# Redesigning a minibinder for Serratia H-NS

The binder covers two neighboring surfaces of an H-NS histone family protein from Serratia. One is a helical patch of nonpolar side chains bordered by charges, and the other is a more polar region of strands and loops.

Target sequence: MDLQSVKTHLESLTVSDAKRFISDLETFVVELEERGKKEAALAIKKRAEEAGLTVDELFKFLGGIGAMKLKKEGGKRTSTTFDFLYKGKQYIFNRSGRESAEVAEICKLLNLEDKKALVSLLSSNKHKELGITDLEITTN

Starting binder, 81 residues in three helices: SNEYYDMAENNFDNALKILAKRKDDKKKVALSEIGIITISYLLRMSRRESPDPEIDEKFLDMIEELEFLRDYYREKYAEQQ

This is the structural model for those sequences.
């Protein structure tokens, strides 16, 4: 249904009925938001049950949103760090953030389009076929 | 600023901290999956309220990092079986 069709429908109504129709649509939008929230909650519950996560473990994981509100000053962002050797040279970089000159260099040496392609390669365990050794992956 | 992004960033930071300290790779897989679900939901809400490609990219970076960790921990867990 396009905007013109909605306008035509509203023109067929009294002003009072048109106002009620709009109010009903606003209520429905709220209901759509709640459905999305419920769907996410159910998927989270399912994953937690399958892995044997306790309610406390889940709460600590999700409750971090609330706990971090007190620290909304600038600056620090956690990230996954890659550390590996290629042809005797060490490469260290964060998964997130802009592509450094060193990351661009290794992408060129491996004939990879960009940093995303490099990260995908490292995640697929295909890096060993290209001579990458001693891969360490840490979170900080 | 964007309330949904702030919530996602806080969840992401907390998720990485917890994942770094845990030793149970099966639980790490599940926690990574839960993080992906949570941040994906917050991205949908952020896009509905105020679409912004630069913000969307930051959400996707967090999701992709958790997807990488999920797959990494899945392989580690499989090696232990």
């Amino acid at each position: 249904m396009d905007l013109q069709s909605v306008k035509t429908h509203l023109e067929s109504l009294t002003v009072s009925d048109a106002k009620r129709f709009i109010s009903d649509l606003e209520t429905f939008v709220v209901e759509l938001e709640e459905r999305g929230k419920k769907e996410a909650a159910l998927a989270i519950k399912k994953r937690a049950e399958e892995a044997g996560l306790t309610v406390d473990e889940l709460f600590k994981f999700l409750g971090g949103i609330g706990a971090m509100k007190l620290k909304k000053e600038g600056g620090k962002r956690t990230s996954t760090t890659f550390d590996f050797l290629y042809k005797g040279k060490q490469y260290i970089f964060n998964r997130s953030g802009r592509e450094s000159a060193e990351v661009a260099e290794i992408c060129k040496l491996l004939n990879l389009e960009d940093k995303k392609a490099l990260v995908s390669l490292l995640s697929s365990n295909k890096h060993k076929e290209l001579g990458i050794t001693d891969l360490e992956i840490t979170t900080n | 600023s964007n309330e949904y992004y702030d919530m996602a960033e806080n969840n992401f930071d907390n998720a990485l901290k917890i994942l770094a300290k845990r030793k149970d790779d099966k639980k790490k897989v599940a926690l990574s999956e839960i993080g992906i679900i949570t941040i994906s939901y917050l991205l949908r809400m952020s896009r509905r309220e105020s679409p912004d490609p630069e913000i969307d990219e930051k959400f996707l970076d967090m999701i992709e990092e958790l997807e990488f960790l999920r797959d990494y921990y899945r392989e580690k867990y499989a090696e232990q079986q």

All structures here are modelled, and each effect on binding is a computational judgment of the interface, not a measurement. Every mutant is made from, and compared with, the best design so far, called the reference. Mutations are always in the binder, and target residues are marked as such.

## K27->R/E65->L

Problem: What happens when one charged residue is swapped for a similar one and another turns nonpolar?

Solution: K27->R/E65->L is predicted to weaken binding, and no reliable complex emerges. In the reference, K27 forms a salt bridge with target E57, while E65 hydrogen-bonds to target T80 and pairs with target R95. Leucine can do neither, making it the likelier culprit, though the mutations are not tested separately.

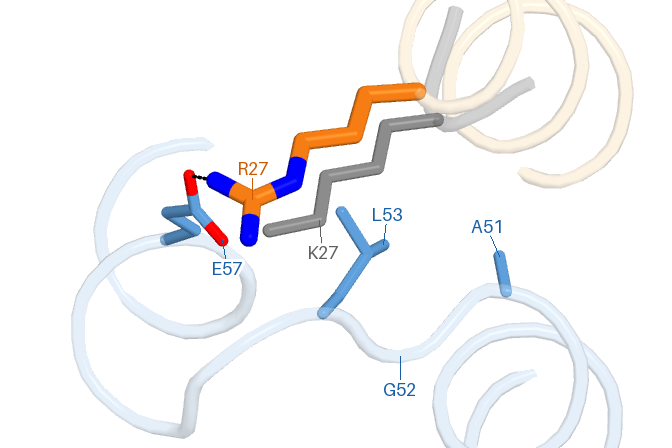
K27->R near target L53 and E57, with the old side chain gray, the new one orange and target residues blue. Each close-up shows one of several predicted models, with close polar atoms joined by dashes; the text goes by what most predictions agree on, which may be fewer bonds.

## M7->F/M62->L

Problem: How does replacing two methionines affect the design?

Solution: Computed binding goes down with M7->F/M62->L, and the binder's placement becomes uncertain. M7 originally rests against target I65, while M62 has no consistent partner on the target. These contacts do not reveal the cause.

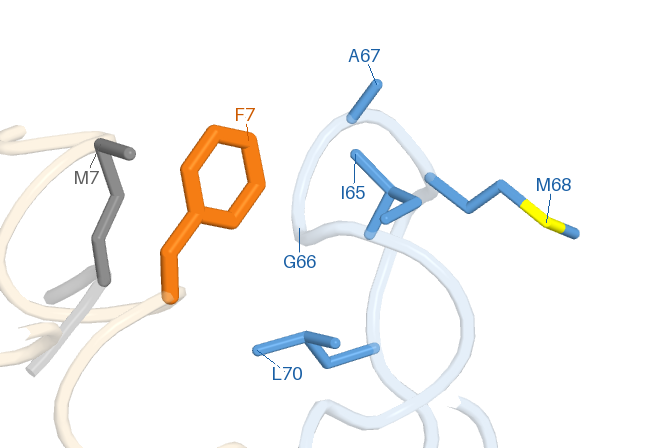
M7->F near target I65 and M68.

## N10->M/L16->R

Problem: What follows from a methionine and an arginine in the first helix?

Solution: N10->M/L16->R leaves predicted affinity about the same. Position 10, previously on the fringe, now packs against target M68. Arginine gives up L16's contacts with target T78, S79 and T139. Gain and loss may cancel, and the reference stays.

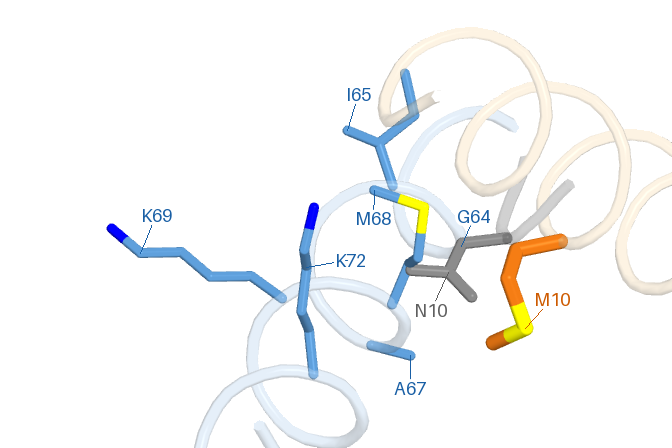
N10->M near target I65 and M68.

## N11->Y/L31->A

Problem: What if one interface residue grows while another shrinks?

Solution: N11->Y/L31->A is disfavored by the calculation, which finds no dependable binding arrangement. In the reference, N11 touches target I65, and L31 lies against target L53 and F61. Alanine may be too short to cover that pair, or tyrosine may fit poorly.

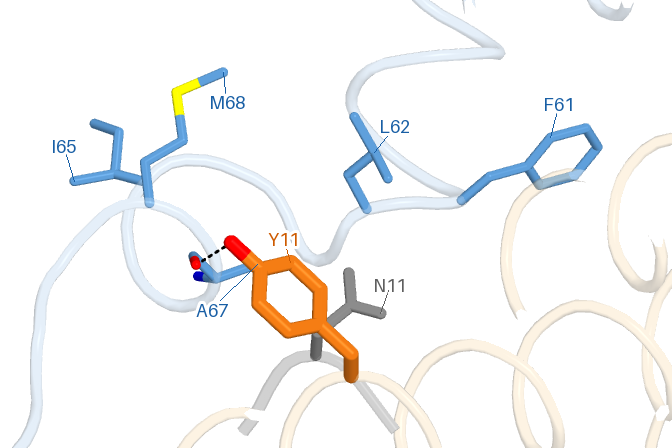
N11->Y near target F61, L62 and I65.

## E33->L/D61->T

Problem: What is the effect of replacing two acidic residues?

Solution: E33->L/D61->T is predicted to bind more weakly, with no trustworthy model of the complex. Before the change, E33 forms a salt bridge with target R47, and D61's backbone hydrogen-bonds to target R95. Losing negative charge beside these arginines is a plausible explanation.

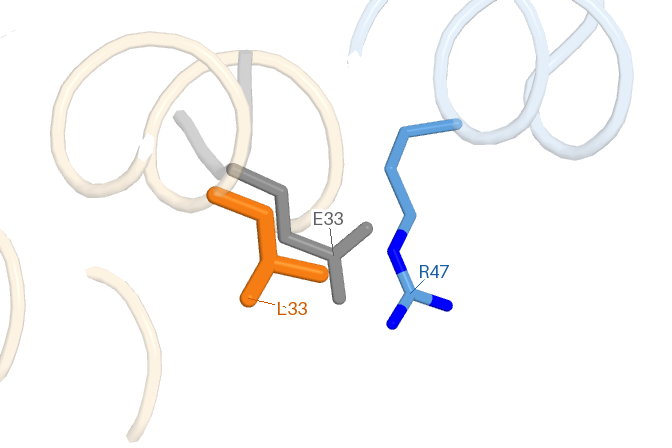
E33->L beside target R47.

## N11->F

Problem: How does phenylalanine fare at position 11?

Solution: N11->F is predicted to strengthen binding and becomes the reference. Asparagine reaches only target I65, whereas the ring also covers F61 and L62. Burying this nonpolar patch apparently outweighs the loss of binder N14's hydrogen bonds to the target backbone. The earlier tyrosine mutant may therefore have suffered from its hydroxyl or from the accompanying L31->A.

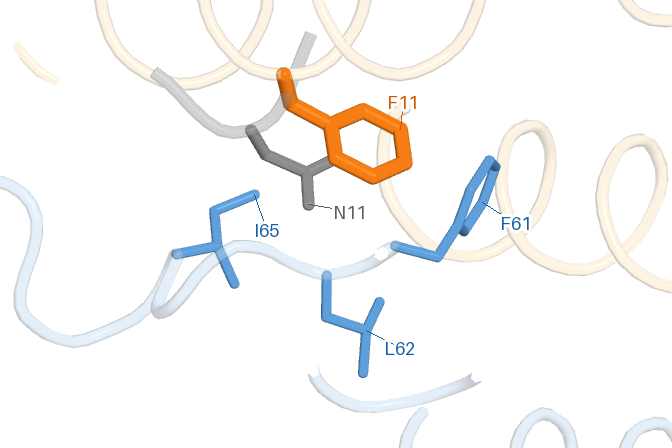
N11->F with target F61, L62 and I65.

## D25->Y/R48->F

Problem: What do two aromatic residues in the second helix do?

Solution: Predicted affinity is higher with D25->Y/R48->F, and both mutations are kept. D25 has no lasting target contact, R48 only grazes target L32 and E33, and neither new ring engages the target consistently. The contacts leave this gain unexplained.

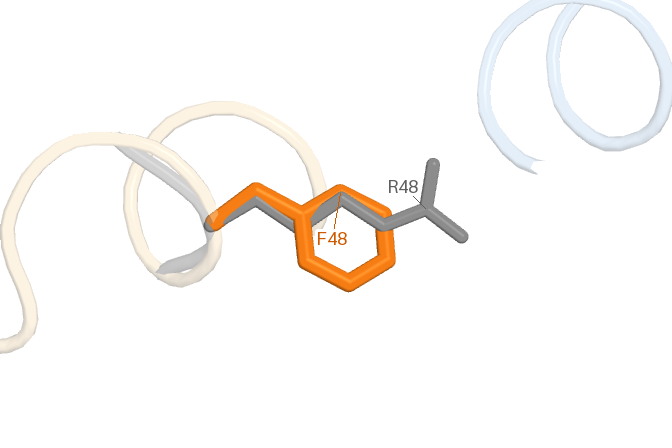
R48->F, with the old binder overlaid on the new pose and no target residue near enough to draw.

## A20->G/M45->E/E75->N

Problem: How does one substitution in each helix add up?

Solution: Computed binding is essentially unchanged by A20->G/M45->E/E75->N, so the reference stands. G20 gains a backbone hydrogen bond to target T139, and N75 adds one to target N125, which E75 merely touches. However, E45 sits near the like-charged target E33, and repulsion may offset those gains.

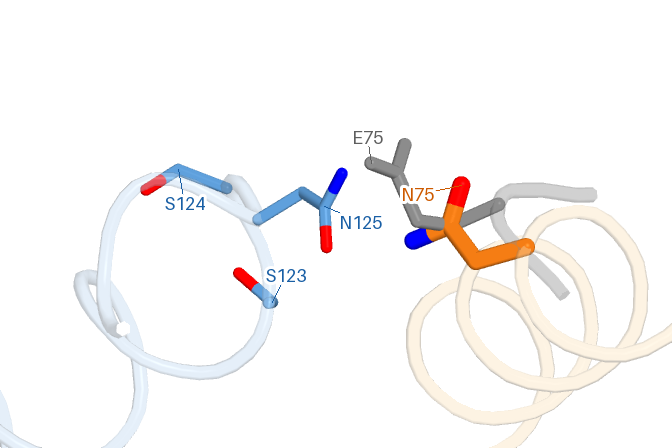
E75->N near target S123, S124 and N125.

## E9->G

Problem: What happens when position 9 has no side chain?

Solution: E9->G is neutral in the calculation and is not adopted. The salt bridge to target R77 disappears, the binder shifts, and L16 loses its packing against target T78 and T139. The bridge seems dispensable, perhaps because exposed charges are already well solvated.

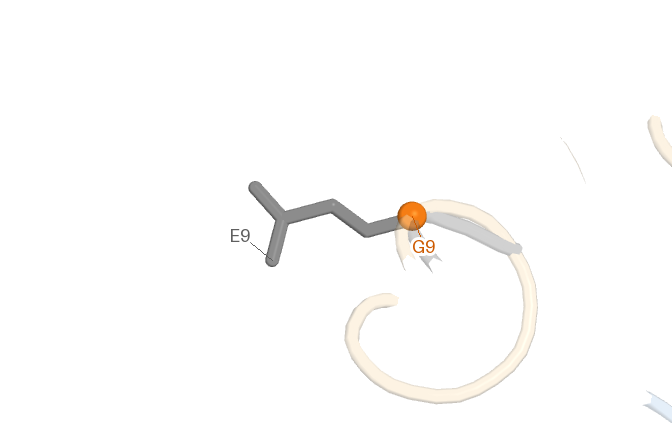
E9->G, with the old binder superimposed on the new pose and no target residue within drawing range.

## F12->Y/A15->G/F68->Y

Problem: What comes of adding two hydroxyls and removing a methyl group?

Solution: F12->Y/A15->G/F68->Y makes little difference to predicted affinity, and the reference holds. Neither tyrosine keeps a regular target contact, although F68 packs against target F82, V119, S123 and I137. G15 only brushes target F61, on which A15 rests. Why these losses cost so little is unclear.

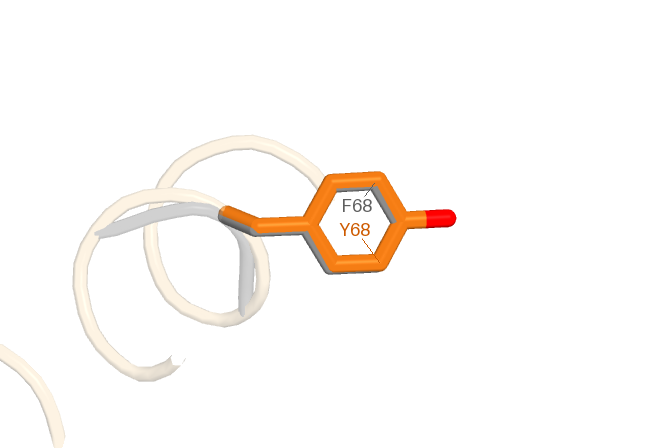
F68->Y, with the old binder laid over the new pose and no target residue close enough to show.

## F68->I/E75->N

Problem: How do isoleucine and asparagine fare together in the third helix?

Solution: F68->I/E75->N is favored by the calculation and becomes the reference. I68 retains target F82, V119 and S123 as neighbors and trades I137 for R95. N75 hydrogen-bonds to the backbone of target S123, and binder D61 gains a salt bridge with target R95. The smaller side chains may let this helix settle better, but neither mutation can be credited alone.

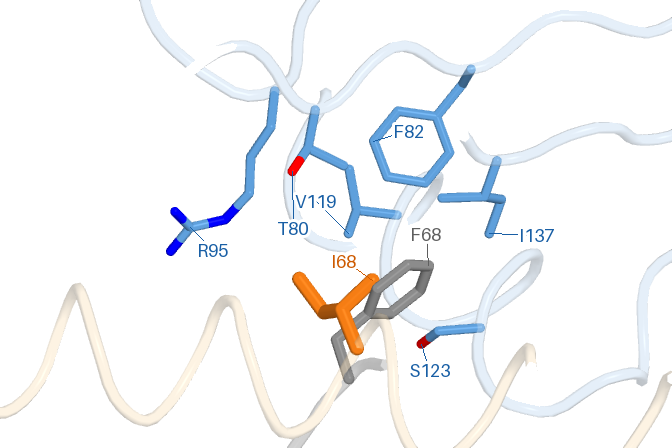
F68->I with target F82, R95, V119 and S123.

## K27->L/D71->F/E79->D

Problem: What if two charged residues become hydrophobic and an acid is shortened?

Solution: Predicted affinity is lower with K27->L/D71->F/E79->D. L27 still touches target L53 but cannot pair with E57, and the shorter D79 loses the salt bridge to target K128. F71's new packing along target S123, S124 and N125, a polar stretch, apparently fails to compensate.

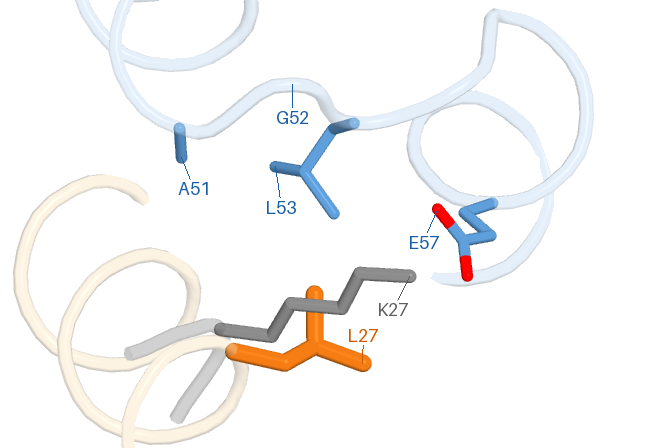
K27->L near target L53 and E57.

## M7->L/A15->K/Y72->I

Problem: How does a lysine at position 15 fare alongside two aliphatic substitutions?

Solution: M7->L/A15->K/Y72->I is predicted to weaken binding. L7 preserves the contact with target I65, and K15 adds hydrogen bonds to the backbone of target K60, F61 and G63. But binder I18 comes away from target F61, I68 from target F82, and position 72 from target E136. The lost packing may matter more than the added bonds.

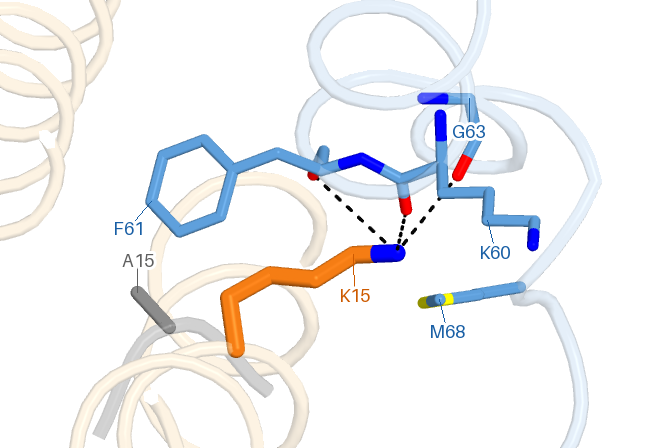
A15->K near target K60, F61 and G63.

## M7->F/I37->D/N75->E

Problem: What do two new acidic residues and a phenylalanine bring?

Solution: Computed binding goes down sharply with M7->F/I37->D/N75->E, despite new salt bridges from D37 to target R47 and from E75 to target K128. F7 still meets target I65, and earlier references also carry E75. Suspicion falls mainly on D37, which abandons isoleucine's packing against target A40, A43 and I44 and puts a charge beside nonpolar surface.

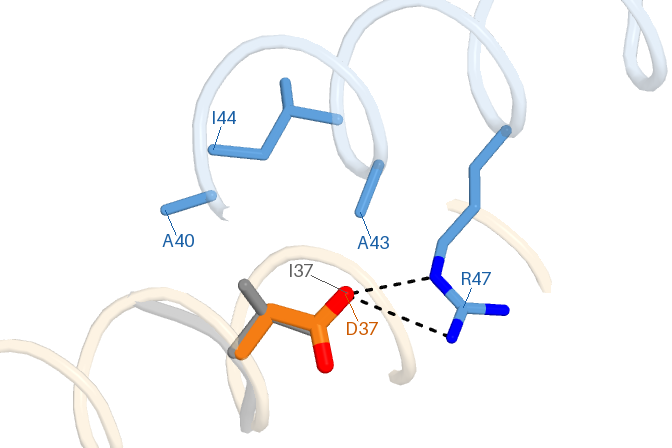
I37->D near target A40, A43, I44 and R47.

## I18->Y/G35->F/R44->Q

Problem: What results from two added rings and an arginine replaced by glutamine?

Solution: I18->Y/G35->F/R44->Q is disfavored by the calculation. Y18 packs against target F61 as isoleucine does, F35 finds no stable partner, and position 44 stays peripheral. Meanwhile, binder A15 loses target F61 and M7 loses target I65. The extra bulk may unseat the first helix.

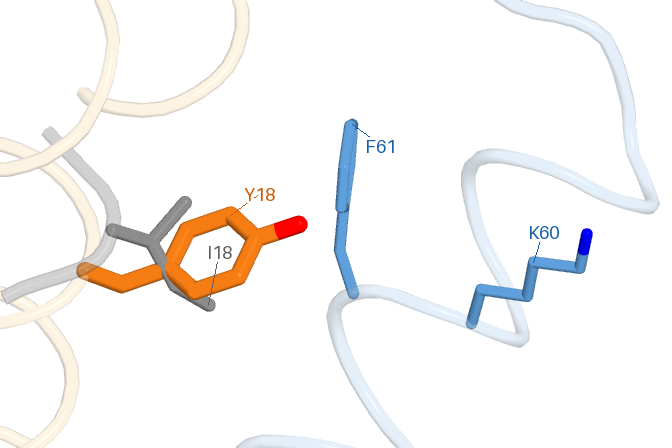
I18->Y beside target K60 and F61.

## L31->E

Problem: How does the interface respond to glutamate at position 31?

Solution: L31->E is predicted to bind about as tightly as the reference, which is retained. Like leucine, glutamate packs against target L53 and F61, presumably through its methylene groups. Binder I34 loses target L58, but N14 and K26 gain hydrogen bonds to the target backbone. Reach may matter more here than a wholly nonpolar side chain.

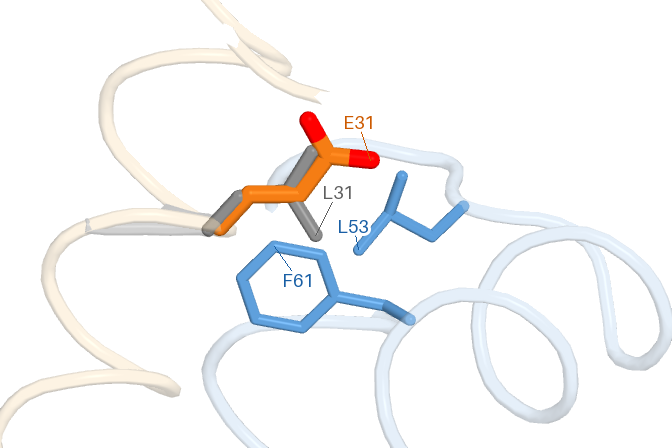
L31->E with target L53 and F61.

## L16->K/A20->G/T38->I

Problem: What do lysine and glycine in the first helix do together with isoleucine in the second?

Solution: L16->K/A20->G/T38->I is predicted to bind more tightly and is carried forward. L16 only packs against target T78, whereas K16 also hydrogen-bonds to it, and the backbones of K16 and G20 both bond to target T139. I38 extends threonine's contact with target I65 to include I44 and L62. Polar and nonpolar groups each find matching surface, though their individual contributions are unknown.

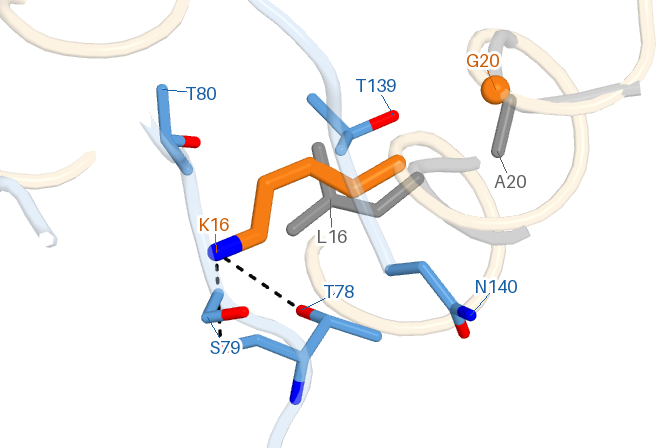
L16->K/A20->G near target T78, S79 and T139.

## What the target wants

The best design carries N11->F/L16->K/A20->G/D25->Y/T38->I/R48->F/F68->I/E75->N, and its predicted binding is far stronger than the starting binder's, with a confidently modelled interface.

Final sequence: SNEYYDMAENFFDNAKKILGKRKDYKKKVALSEIGIIIISYLLRMSRFESPDPEIDEKFLDMIEELEILRDYYRNKYAEQQ

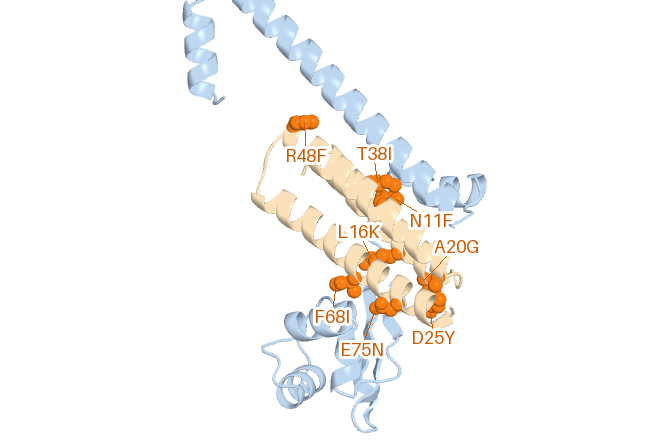
The final complex, with the target pale blue, the binder pale orange and the mutated side chains as orange spheres.

The predictions favor hydrophobic coverage of target I44, F61, L62 and I65, supplied by binder F11, I18, I34, I37 and I38. Of the favored mutations, only N11->F is tested alone. Binder I68 covers a second patch at target F82 and V119.

Around these patches, the favored designs keep complementary charges: binder K27 for target E57, E33 for target R47, D61 and E65 for target R95, and E79 for target K128. Hydrogen bonds from binder K16 and G20 suit target T78 and T139, and a small polar residue at binder position 75 suits target S123 and N125. Binder positions 9 and 31 appear more tolerant.

The calculations argue against an acid at binder position 37, added bulk around target F61 at positions 18 and 35, and nonpolar replacements for the charges at 27, 33 and 65, although each of these warnings comes from a combined mutant. A new salt bridge or hydrogen bond is a poor predicted trade when it costs hydrophobic packing.